# Design review: a minibinder against a flavin reductase family protein from *Salinibacter*

Target sequence: MPTGPSIAGEDLRSVMQRVPSPVTVVTAAGRSEARGATIGSLTSVSLDPPLVSFNVEKDSQMHAVLAAASHFAVHLLSDRQSELCQHFAVPDQSGPDQLAAVTYHTDTHGTLILKAAPAVLQCHWHEAFAAGDHDIVVGRVTQLEGRDEARPLLYYDQDYRSVSAPADSHPTG

Starting binder sequence: DFDELLDALFDELGEALDSKEAMEYRSKFRREADDEEELRKAIGEIDDPEAVERLQEAVDEYVEERAADQ

The predicted pose of the binder on its target:
Amino acid sequence: MPTGPSIAGEDLRSVMQRVPSPVTVVTAAGRSEARGATIGSLTSVSLDPPLVSFNVEKDSQMHAVLAAASHFAVHLLSDRQSELCQHFAVPDQSGPDQLAAVTYHTDTHGTLILKAAPAVLQCHWHEAFAAGDHDIVVGRVTQLEGRDEARPLLYYDQDYRSVSAPADSHPTG
Amino acid sequence: DFDELLDALFDELGEALDSKEAMEYRSKFRREADDEEELRKAIGEIDDPEAVERLQEAVDEYVEERAADQ
């Protein structure tokens, strides 16, 4: 067993599988390519100003598009949309091929908005921070579309999940 | 205005450099430049002469269009 001062990344991944995460699709359009990517790291960062963040791998096609775009959109998916999530997670697919299979419109900044999404956060790029093999990308939310009460799609224990009954918020007695 | 100049420059930066470098320089410009003069200084610090030339020309074109609009 290695005795070094740090853990292996695969051990971290194994433990993190016990942490449920939201499933989103982030879309952006640069001059040369538009595409989406499935992202499982959405976080609320600030309410004033209204900021969200997500992590994007530096070697990914989505990183390249985000580096050439001033705007992007974060789509929250419902628990009926695991196929859409899987679609935007397929490796080595070009943006045009990827987008040919989905329905979308463009907003006033040219950002692609997926029609099927129950909620969309339209963002202006705010900041990015390098962190190991990813960048943490921060977006200022400028518009909200759809506040549908659809049940969210989660990723947990290597599978797509739905939520069920609320946890008991009060002890009996 | 300056924010519009930055957005235009960010789009050009993503085409001029690989995405890792582009993302680092977007963050640098955001932190270090509040006006055109500071922006040109920050651009000049890039260690890629062709990128520097391309980006300074993009700033020149934006400024010239703005001056012509009055």

Every structure, contact and verdict on binding in this review was computed, and none of it was measured in an experiment.

## 1. G14L/R30Q

The incumbent here was the starting design. G14, in the binder's helix 1, only grazed the target's A67 and A68. R30, in helix 2, had marginal contact with the target's W125, H126 and E127. The variant exchanged the glycine for a bulky nonpolar leucine and the charged arginine for a neutral glutamine.

The G14L/R30Q variant is thought to leave this binder far less able to bind the target, so the starting design stayed. The model gave no placement firm enough to read new contacts from. One plausible cause is crowding, since leucine adds bulk where helix 1 runs close to A67 and A68.

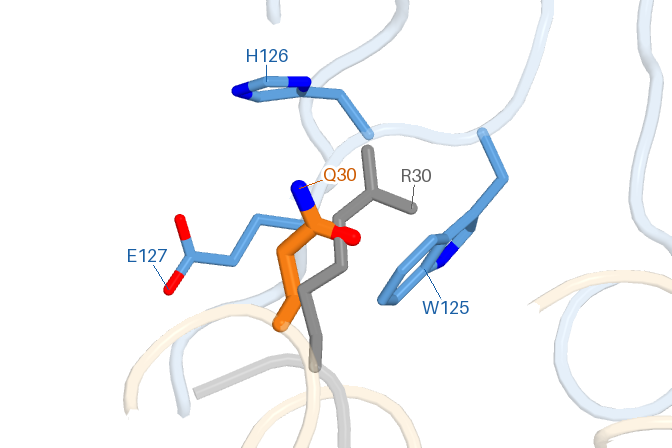
Close-up of R30Q near the target's W125, H126 and E127, with the old side chain in gray, the new one in orange and the target's residues in blue. Throughout, dashed lines are the polar contacts of just the one model drawn; the description keeps to bonds found in a majority of the models.

## 2. E15K/K20M/R26Q

In helix 1, E15 packed against the target's R31. In helix 2, K20 packed on the target's K58 and formed a salt bridge with D59, while R26 hydrogen-bonded to the backbone of L66, A67 and A69 and packed on W125. The substitutions reversed the charge at 15, removed it at 20 and replaced arginine with a shorter, neutral amide at 26.

With E15K/K20M/R26Q, the binder's predicted hold on the target loosened greatly, and the incumbent was kept. No reliable pose emerged, so the new side chains cannot be assigned contacts. E15K is a likely contributor, because it sets a positive charge near the target's positive R31, but the three substitutions were not separated.

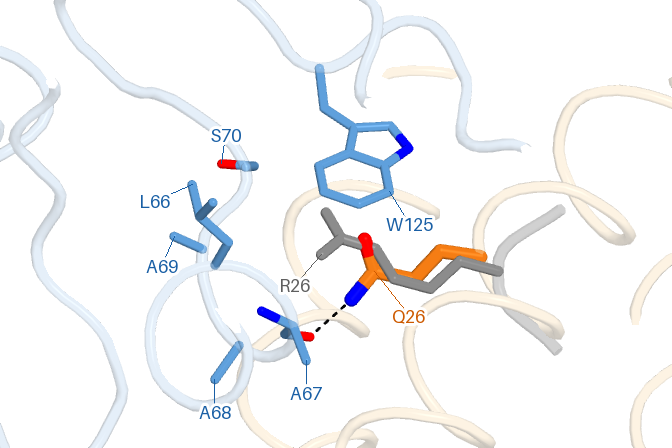
Close-up of R26Q beside the target's L66, A67, A68, A69, S70 and W125.

## 3. E15Q/R26F

The same E15 and R26 contacts were at stake: packing on the target's R31 at 15, and backbone hydrogen bonds plus packing on W125 at 26. This time E15 became its neutral counterpart, glutamine, and R26 became an aromatic phenylalanine.

The predicted effect of E15Q/R26F on binding, judged against the incumbent, was a large reduction. Nothing was carried forward. The binder had no dependable position on the target in the model. Glutamine is close to glutamate in size but lacks its negative charge, so a weaker attraction to R31 may be part of the answer. The share owed to phenylalanine is unknown.

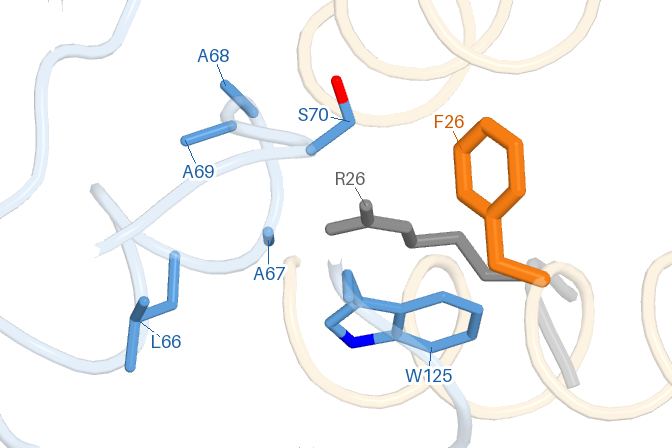
Close-up of R26F beside the target's L66, A67, A68, A69, S70 and W125.

## 4. S19Y/M23V

S19, near the start of helix 2, hydrogen-bonded to the target's H63 and packed on H63 and A64. One turn further along, M23 packed on H63, L66, A67 and A128. The variant put a large aromatic tyrosine at 19 and a shorter, branched valine at 23.

Swapped into the incumbent, S19Y/M23V was predicted to impair binding to the target severely, and the starting design remained in place. The modelled complex was too uncertain to show what Y19 or V23 touched. Tyrosine may simply be too large for a spot where serine sat close to H63 and A64, though valine's shorter reach could also have mattered.

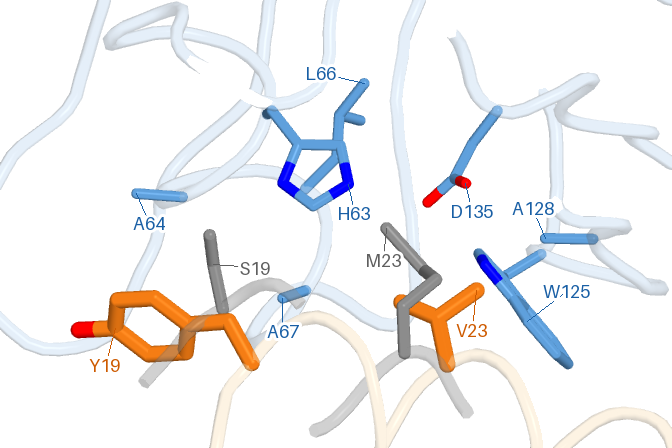
Close-up of S19Y and M23V near the target's H63, A64, L66, A67, W125, A128 and D135.

## 5. E15Q/K20R/M23Q

This variant again neutralized E15, which packed on the target's R31. It also exchanged K20, the partner of K58 and D59, for another positive residue, and turned M23, which packed on H63, L66, A67 and A128, into a polar glutamine.

With E15Q/K20R/M23Q, the binder appeared in the model to bind the target much less tightly. The incumbent was unchanged. Again there was no trustworthy pose to examine. K20R preserved the charge, so charge loss at 20 cannot be the explanation. A polar amide in methionine's largely nonpolar surroundings is a more likely problem, alongside the lost charge at 15.

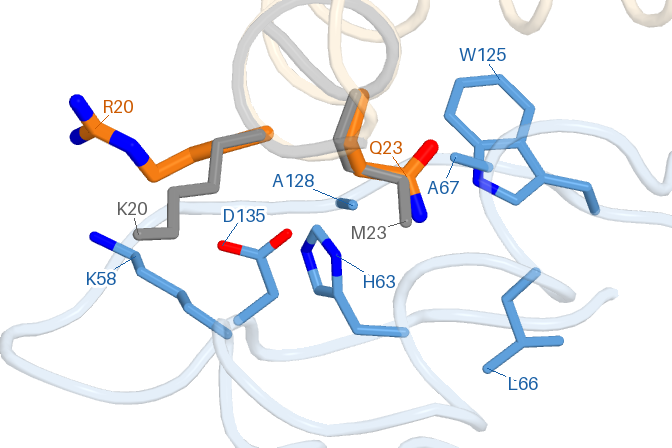
Close-up of K20R and M23Q near the target's K58, H63, L66, A67, W125, A128 and D135.

## 6. A8Y/R26N

A8, in helix 1, had no steady contact with the target. R26 still made its backbone hydrogen bonds to L66, A67 and A69 and packed on W125. The substitutions were a large aromatic residue at 8 and a short polar asparagine at 26.

The A8Y/R26N variant is thought to leave this binder better able to bind the target, and it became the new incumbent. N26 kept the packing on W125 but lost the backbone hydrogen bonds, while Y8 still touched nothing steadily. F10, itself unchanged, gained packing on A67, A68 and A69. The smaller side chain at 26 may have let the two surfaces settle closer, but the pair was tested only together.

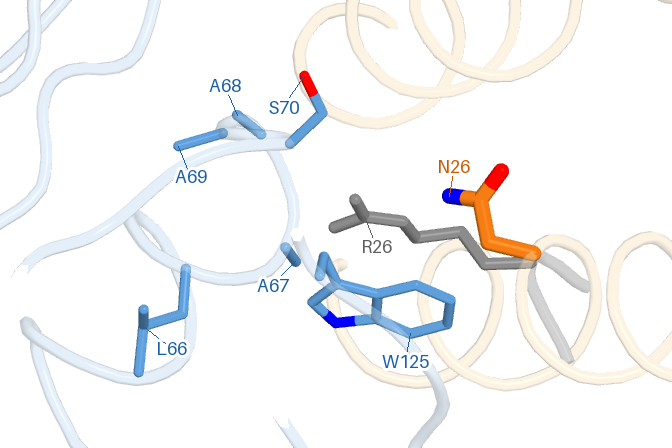
Close-up of R26N beside the target's L66, A67, A68, A69, S70 and W125.

## 7. G14I/R30Y

In the new incumbent, G14 still only brushed the target's A67 and A68, while R30 now packed on W125. The variant placed a bulky, branched isoleucine at 14 and an aromatic tyrosine at 30.

With G14I/R30Y, the predicted hold of the binder on the target loosened greatly, and the A8Y/R26N design stayed as the incumbent. No confident contacts could be assigned to either new residue. Bulk at 14 is again a reasonable suspect, given how near the glycine lay to A67 and A68. Losing arginine's charge at 30 may have added to it.

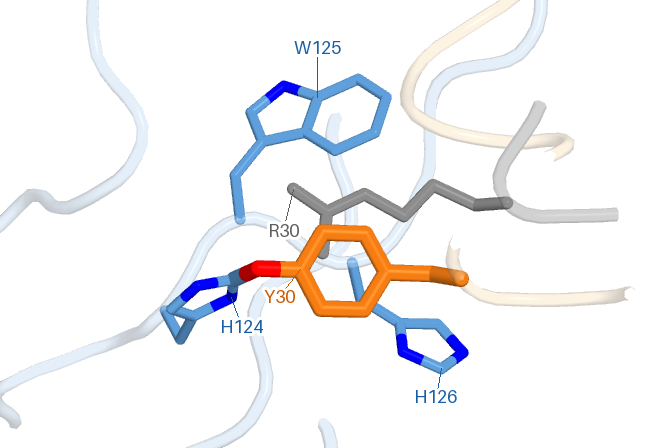
Close-up of R30Y near the target's H124, W125 and H126.

## 8. D7Y/E15N

D7, in helix 1, packed on the target's S70 and H124 and hydrogen-bonded to H124. E15 packed on R31, hydrogen-bonded to its backbone and formed another hydrogen bond to S32. Both acidic residues were replaced, by tyrosine at 7 and asparagine at 15.

The predicted effect of D7Y/E15N on binding, judged against the incumbent, was a large reduction, and neither substitution was kept. The model could not place the binder with any certainty. Both changes removed a negative charge, and at 15 that charge had faced the positive R31, so weakened electrostatic attraction is a fair inference.

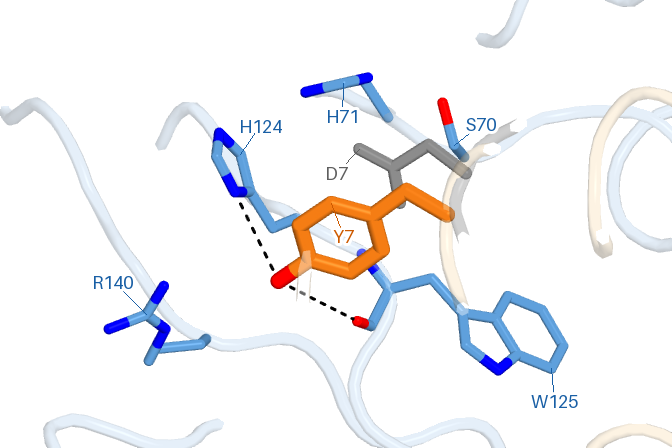
Close-up of D7Y near the target's S70, H71, H124, W125 and R140.

## 9. E12D/K20D

E12, in helix 1, formed a salt bridge with the target's R31. K20 packed on K58 and paired with D59. The variant shortened the acidic side chain at 12 and reversed the charge at 20.

Swapped into the incumbent, E12D/K20D was predicted not to alter binding to the target, so the incumbent was retained. D12 preserved the salt bridge with R31. D20 still packed on K58 but gave up the salt bridge with D59 and came near D135, another negative charge. The unchanged prediction suggests that the K20–D59 pair contributed little, or that its loss was offset elsewhere.

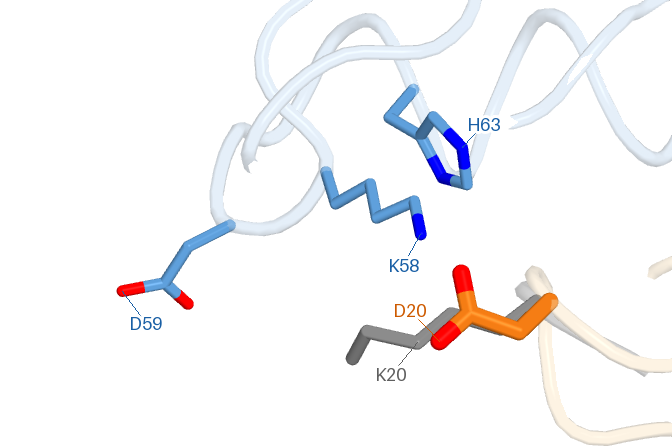
Close-up of K20D near the target's K58, D59 and H63.

## 10. D7Y/N26L

D7 kept its packing on S70 and H124 and its hydrogen bond to H124, and N26 packed on W125. This variant combined tyrosine at 7 with leucine, a larger and nonpolar residue, at 26.

With D7Y/N26L, the binder appeared in the model to bind the target much less tightly, and the incumbent held. The prediction offered no settled pose, so there are no new contacts to credit or blame. Both substitutions added bulk at close-packed positions, which may have disturbed the fit. The variant does not show which one mattered more.

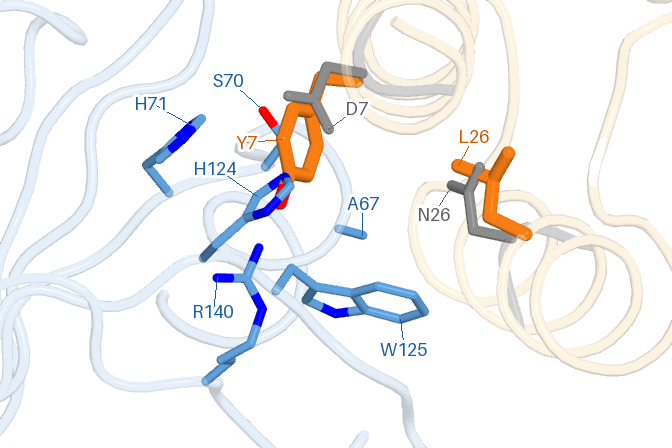
Close-up of D7Y and N26L, laid onto the earlier design's pose, near the target's A67, S70, H71, H124, W125 and R140.

## 11. F10K/E12D/A22V

F10 packed on the target's A67, A68, A69, S70 and W125. E12 held its salt bridge with R31, and A22, in helix 2, lightly touched A67. The substitutions were a long, charged lysine at 10, aspartate at 12 and a slightly larger valine at 22.

The F10K/E12D/A22V variant is thought to leave this binder less able to bind the target, and it was set aside. K10 hydrogen-bonded to the backbone of L66, A67 and A69 and packed on A67 and W125, and V22 packed on A67. D12, however, now barely reached R31. Those gains may not have repaid the lost salt bridge, which the same E12D substitution had kept in the earlier pairing with K20D.

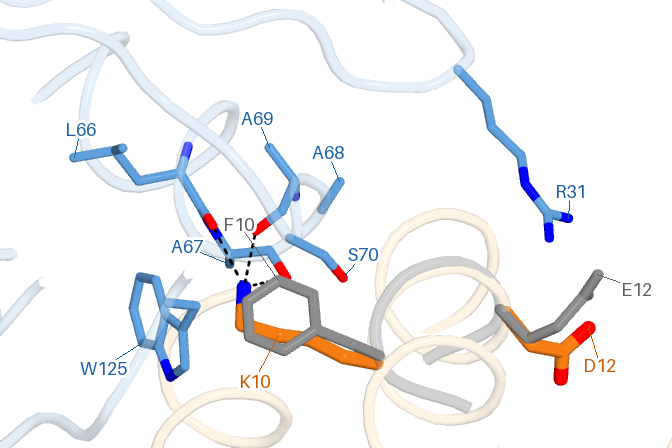
Close-up of F10K and E12D near the target's R31, L66, A67, A68, A69, S70 and W125.

## 12. N26R/S27D

N26 packed on W125, and its neighbor S27 hydrogen-bonded to the backbone of the target's A128. The variant restored the starting design's arginine at 26 and introduced a negatively charged aspartate at 27.

With N26R/S27D, the binder's predicted hold on the target loosened greatly, and the incumbent survived. No contacts could be read with confidence. Arginine at 26 had been present in the starting design's modelled complex, so it is not an obvious sole cause. Aspartate at 27 would bring a negative charge near the target's E127, and repulsion there is plausible.

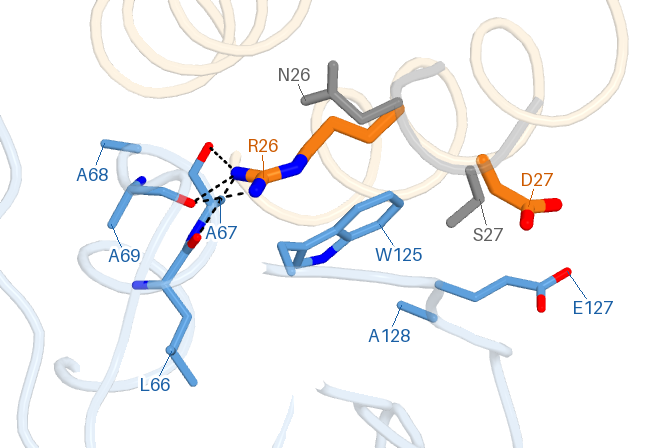
Close-up of N26R and S27D near the target's L66, A67, A68, A69, W125, E127 and A128.

## 13. D1G/F10P/D11A

D1, in the loop before helix 1, touched nothing steadily. F10 packed on A67, A68, A69, S70 and W125, while D11 had only slight contact with R31, A68, A69 and S70. Glycine, proline and alanine replaced them.

The predicted effect of D1G/F10P/D11A on binding, judged against the incumbent, was an improvement, and all three substitutions were carried forward. P10 packed on A68, A69 and S70. A11 packed on R31 and formed a backbone-to-backbone hydrogen bond with A68. M23 gained packing on A128, E15 lost its hydrogen bond to S32, and G1 remained without contact. Smaller side chains at 10 and 11 may have allowed a closer approach, though their effects were not isolated.

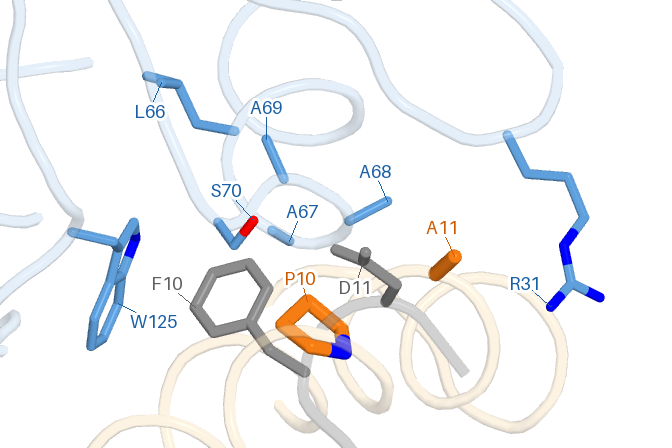
Close-up of F10P and D11A near the target's R31, L66, A67, A68, A69 and S70, and W125.

## 14. P10L/E15K

P10 now packed on A68, A69 and S70, and E15 had only light contact with R31 and S32. The variant put a larger, flexible leucine at 10 and a positive lysine at 15.

Swapped into the incumbent, P10L/E15K was predicted to impair binding to the target severely, so P10 and E15 both stayed. The model found no convincing arrangement for the complex. Lysine at 15 again brings like charges together at R31, which is a likely cost. Whether leucine at 10 did harm of its own is unresolved.

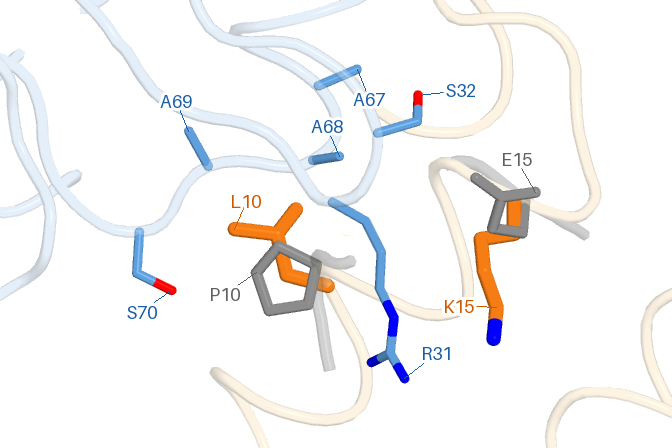
Close-up of P10L and E15K near the target's R31, S32, A67, A68, A69 and S70.

## 15. D3E/G14A

D3, near the start of helix 1, had no steady contact, and G14 only skimmed A68. Glutamate, one carbon longer than aspartate, replaced D3, and alanine, a small step up from glycine, replaced G14.

With D3E/G14A, the binder appeared in the model to bind the target more tightly, and the pair joined the incumbent. E3 hydrogen-bonded to H124, packed on it and formed a salt bridge with the target's R140. A14 packed on A68. The longer acidic side chain probably reached partners that aspartate had not, while A14 added a modest contact. The two contributions remain unseparated.

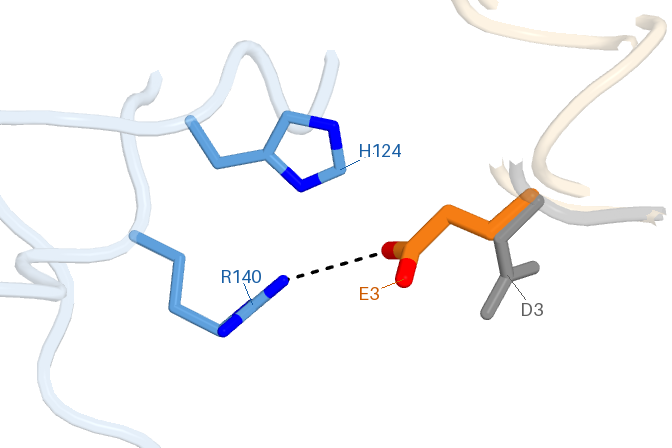
Close-up of D3E near the target's H124 and R140.

## 16. E15K/S27W

E15 now formed a salt bridge with R31. S27 packed on W125, hydrogen-bonded to E127 and also hydrogen-bonded to the backbone of A128. The variant reversed the charge at 15 and put tryptophan, the largest side chain, at 27.

The E15K/S27W variant is thought to leave this binder far less able to bind the target, and the incumbent was kept. No dependable pose showed where W27 went. Tryptophan is much larger than serine and may not fit so close to W125 and A128. Lysine opposite R31 is an equally reasonable concern.

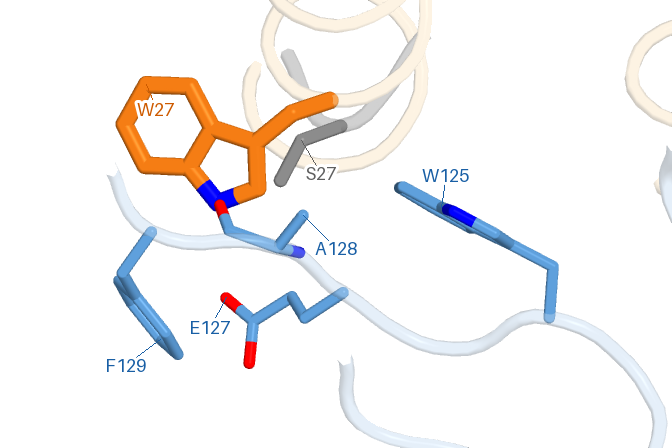
Close-up of S27W near the target's W125, E127, A128 and F129.

## 17. S19P/K20G

S19 hydrogen-bonded to H63 and packed on A64, while K20 packed on K58. The variant replaced this neighboring pair near the start of helix 2 with proline and glycine.

With S19P/K20G, the binder's predicted hold on the target tightened, and both substitutions entered the incumbent. P19 kept the packing on A64 but lost the hydrogen bond to H63. G20 had only faint contact with H63 and D135, and M23 gained packing on D135. These contacts do not clearly account for the gain, since more direct ones were lost than won at the substituted positions.

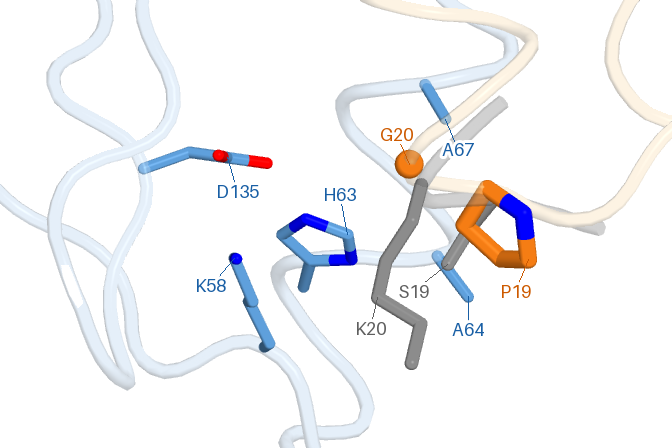
Close-up of S19P and K20G near the target's K58, H63, A64, A67 and D135.

## 18. D7F/E12M

D7 packed on S70 and H124 and hydrogen-bonded to H124, and E12 held its salt bridge with R31. Nonpolar residues replaced both: aromatic phenylalanine at 7 and methionine at 12.

The predicted effect of D7F/E12M on binding, judged against the incumbent, was a large reduction, and the incumbent stood. F7 packed on S70 and H71, with a hydrogen bond from its backbone to S70, but M12 had no steady contact. E3 lost its packing on H124 and its salt bridge with R140, and A11 lost its packing on R31. Removing two negative charges probably weakened attraction to this partly positive surface.

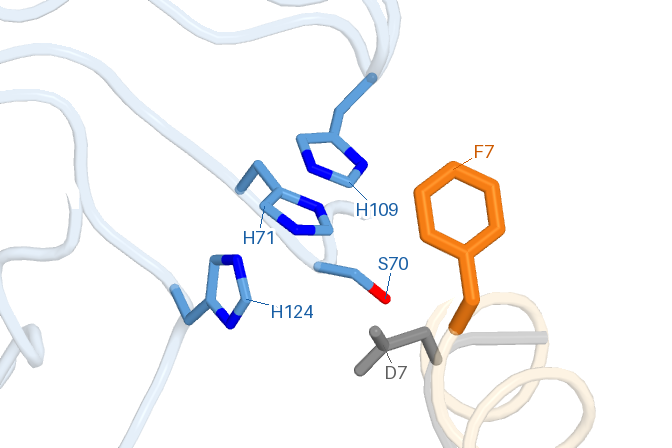
Close-up of D7F near the target's S70, H71, H109 and H124.

## The design that emerged

The overall best was the S19P/K20G variant, which also carries D1G, D3E, A8Y, F10P, D11A, G14A and R26N. It was predicted to bind far better than the starting design.

Final binder sequence: GFEELLDYLPAELAEALDPGEAMEYNSKFRREADDEEELRKAIGEIDDPEAVERLQEAVDEYVEERAADQ

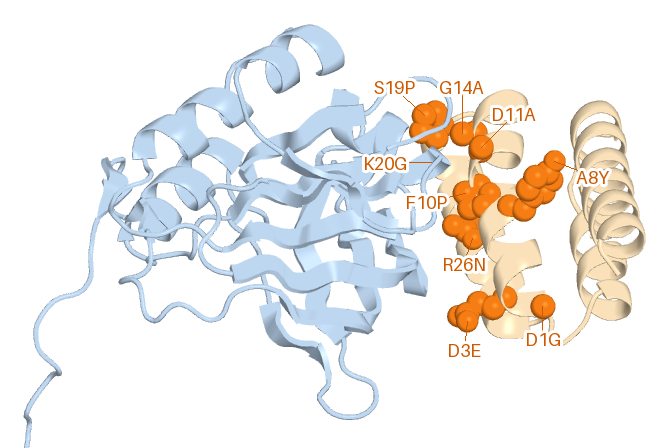
The whole final complex, with the target in pale blue, the binder in pale orange and the side chains that differ from the start as orange spheres.

## What this target wants from a binder

The predictions favor an acidic face on helix 1. E3 meets the target's H124 and R140, D7 meets H124, and E12 and E15 pair with R31. Aspartate at 12 was tolerated once, but every replacement tried at 7 or 15 accompanied a large predicted loss, always alongside another substitution. Positive or neutral residues at 15 and aromatics at 7 are best avoided.

Where helix 1 runs along A68 and A69, small side chains are favored: P10, A11 and A14. Leucine and isoleucine at 14 fared badly, though never alone.

On helix 2, M23 supplies the broad nonpolar contact, reaching from H63 to V137, and neither valine nor glutamine was an adequate stand-in in the combinations tried. N26 and S27 suit the area around W125 and A128 as small polar residues, and larger or charged replacements there coincided with losses. R30 also packs on W125 and is worth keeping. P19 and G20 are favored as a pair, for reasons the contacts leave open.

Some doubts remain. A8Y and D1G made no steady contact and were never tested alone. The binder's R54 lies near the target's R31, a pairing of like charges that no variant addressed.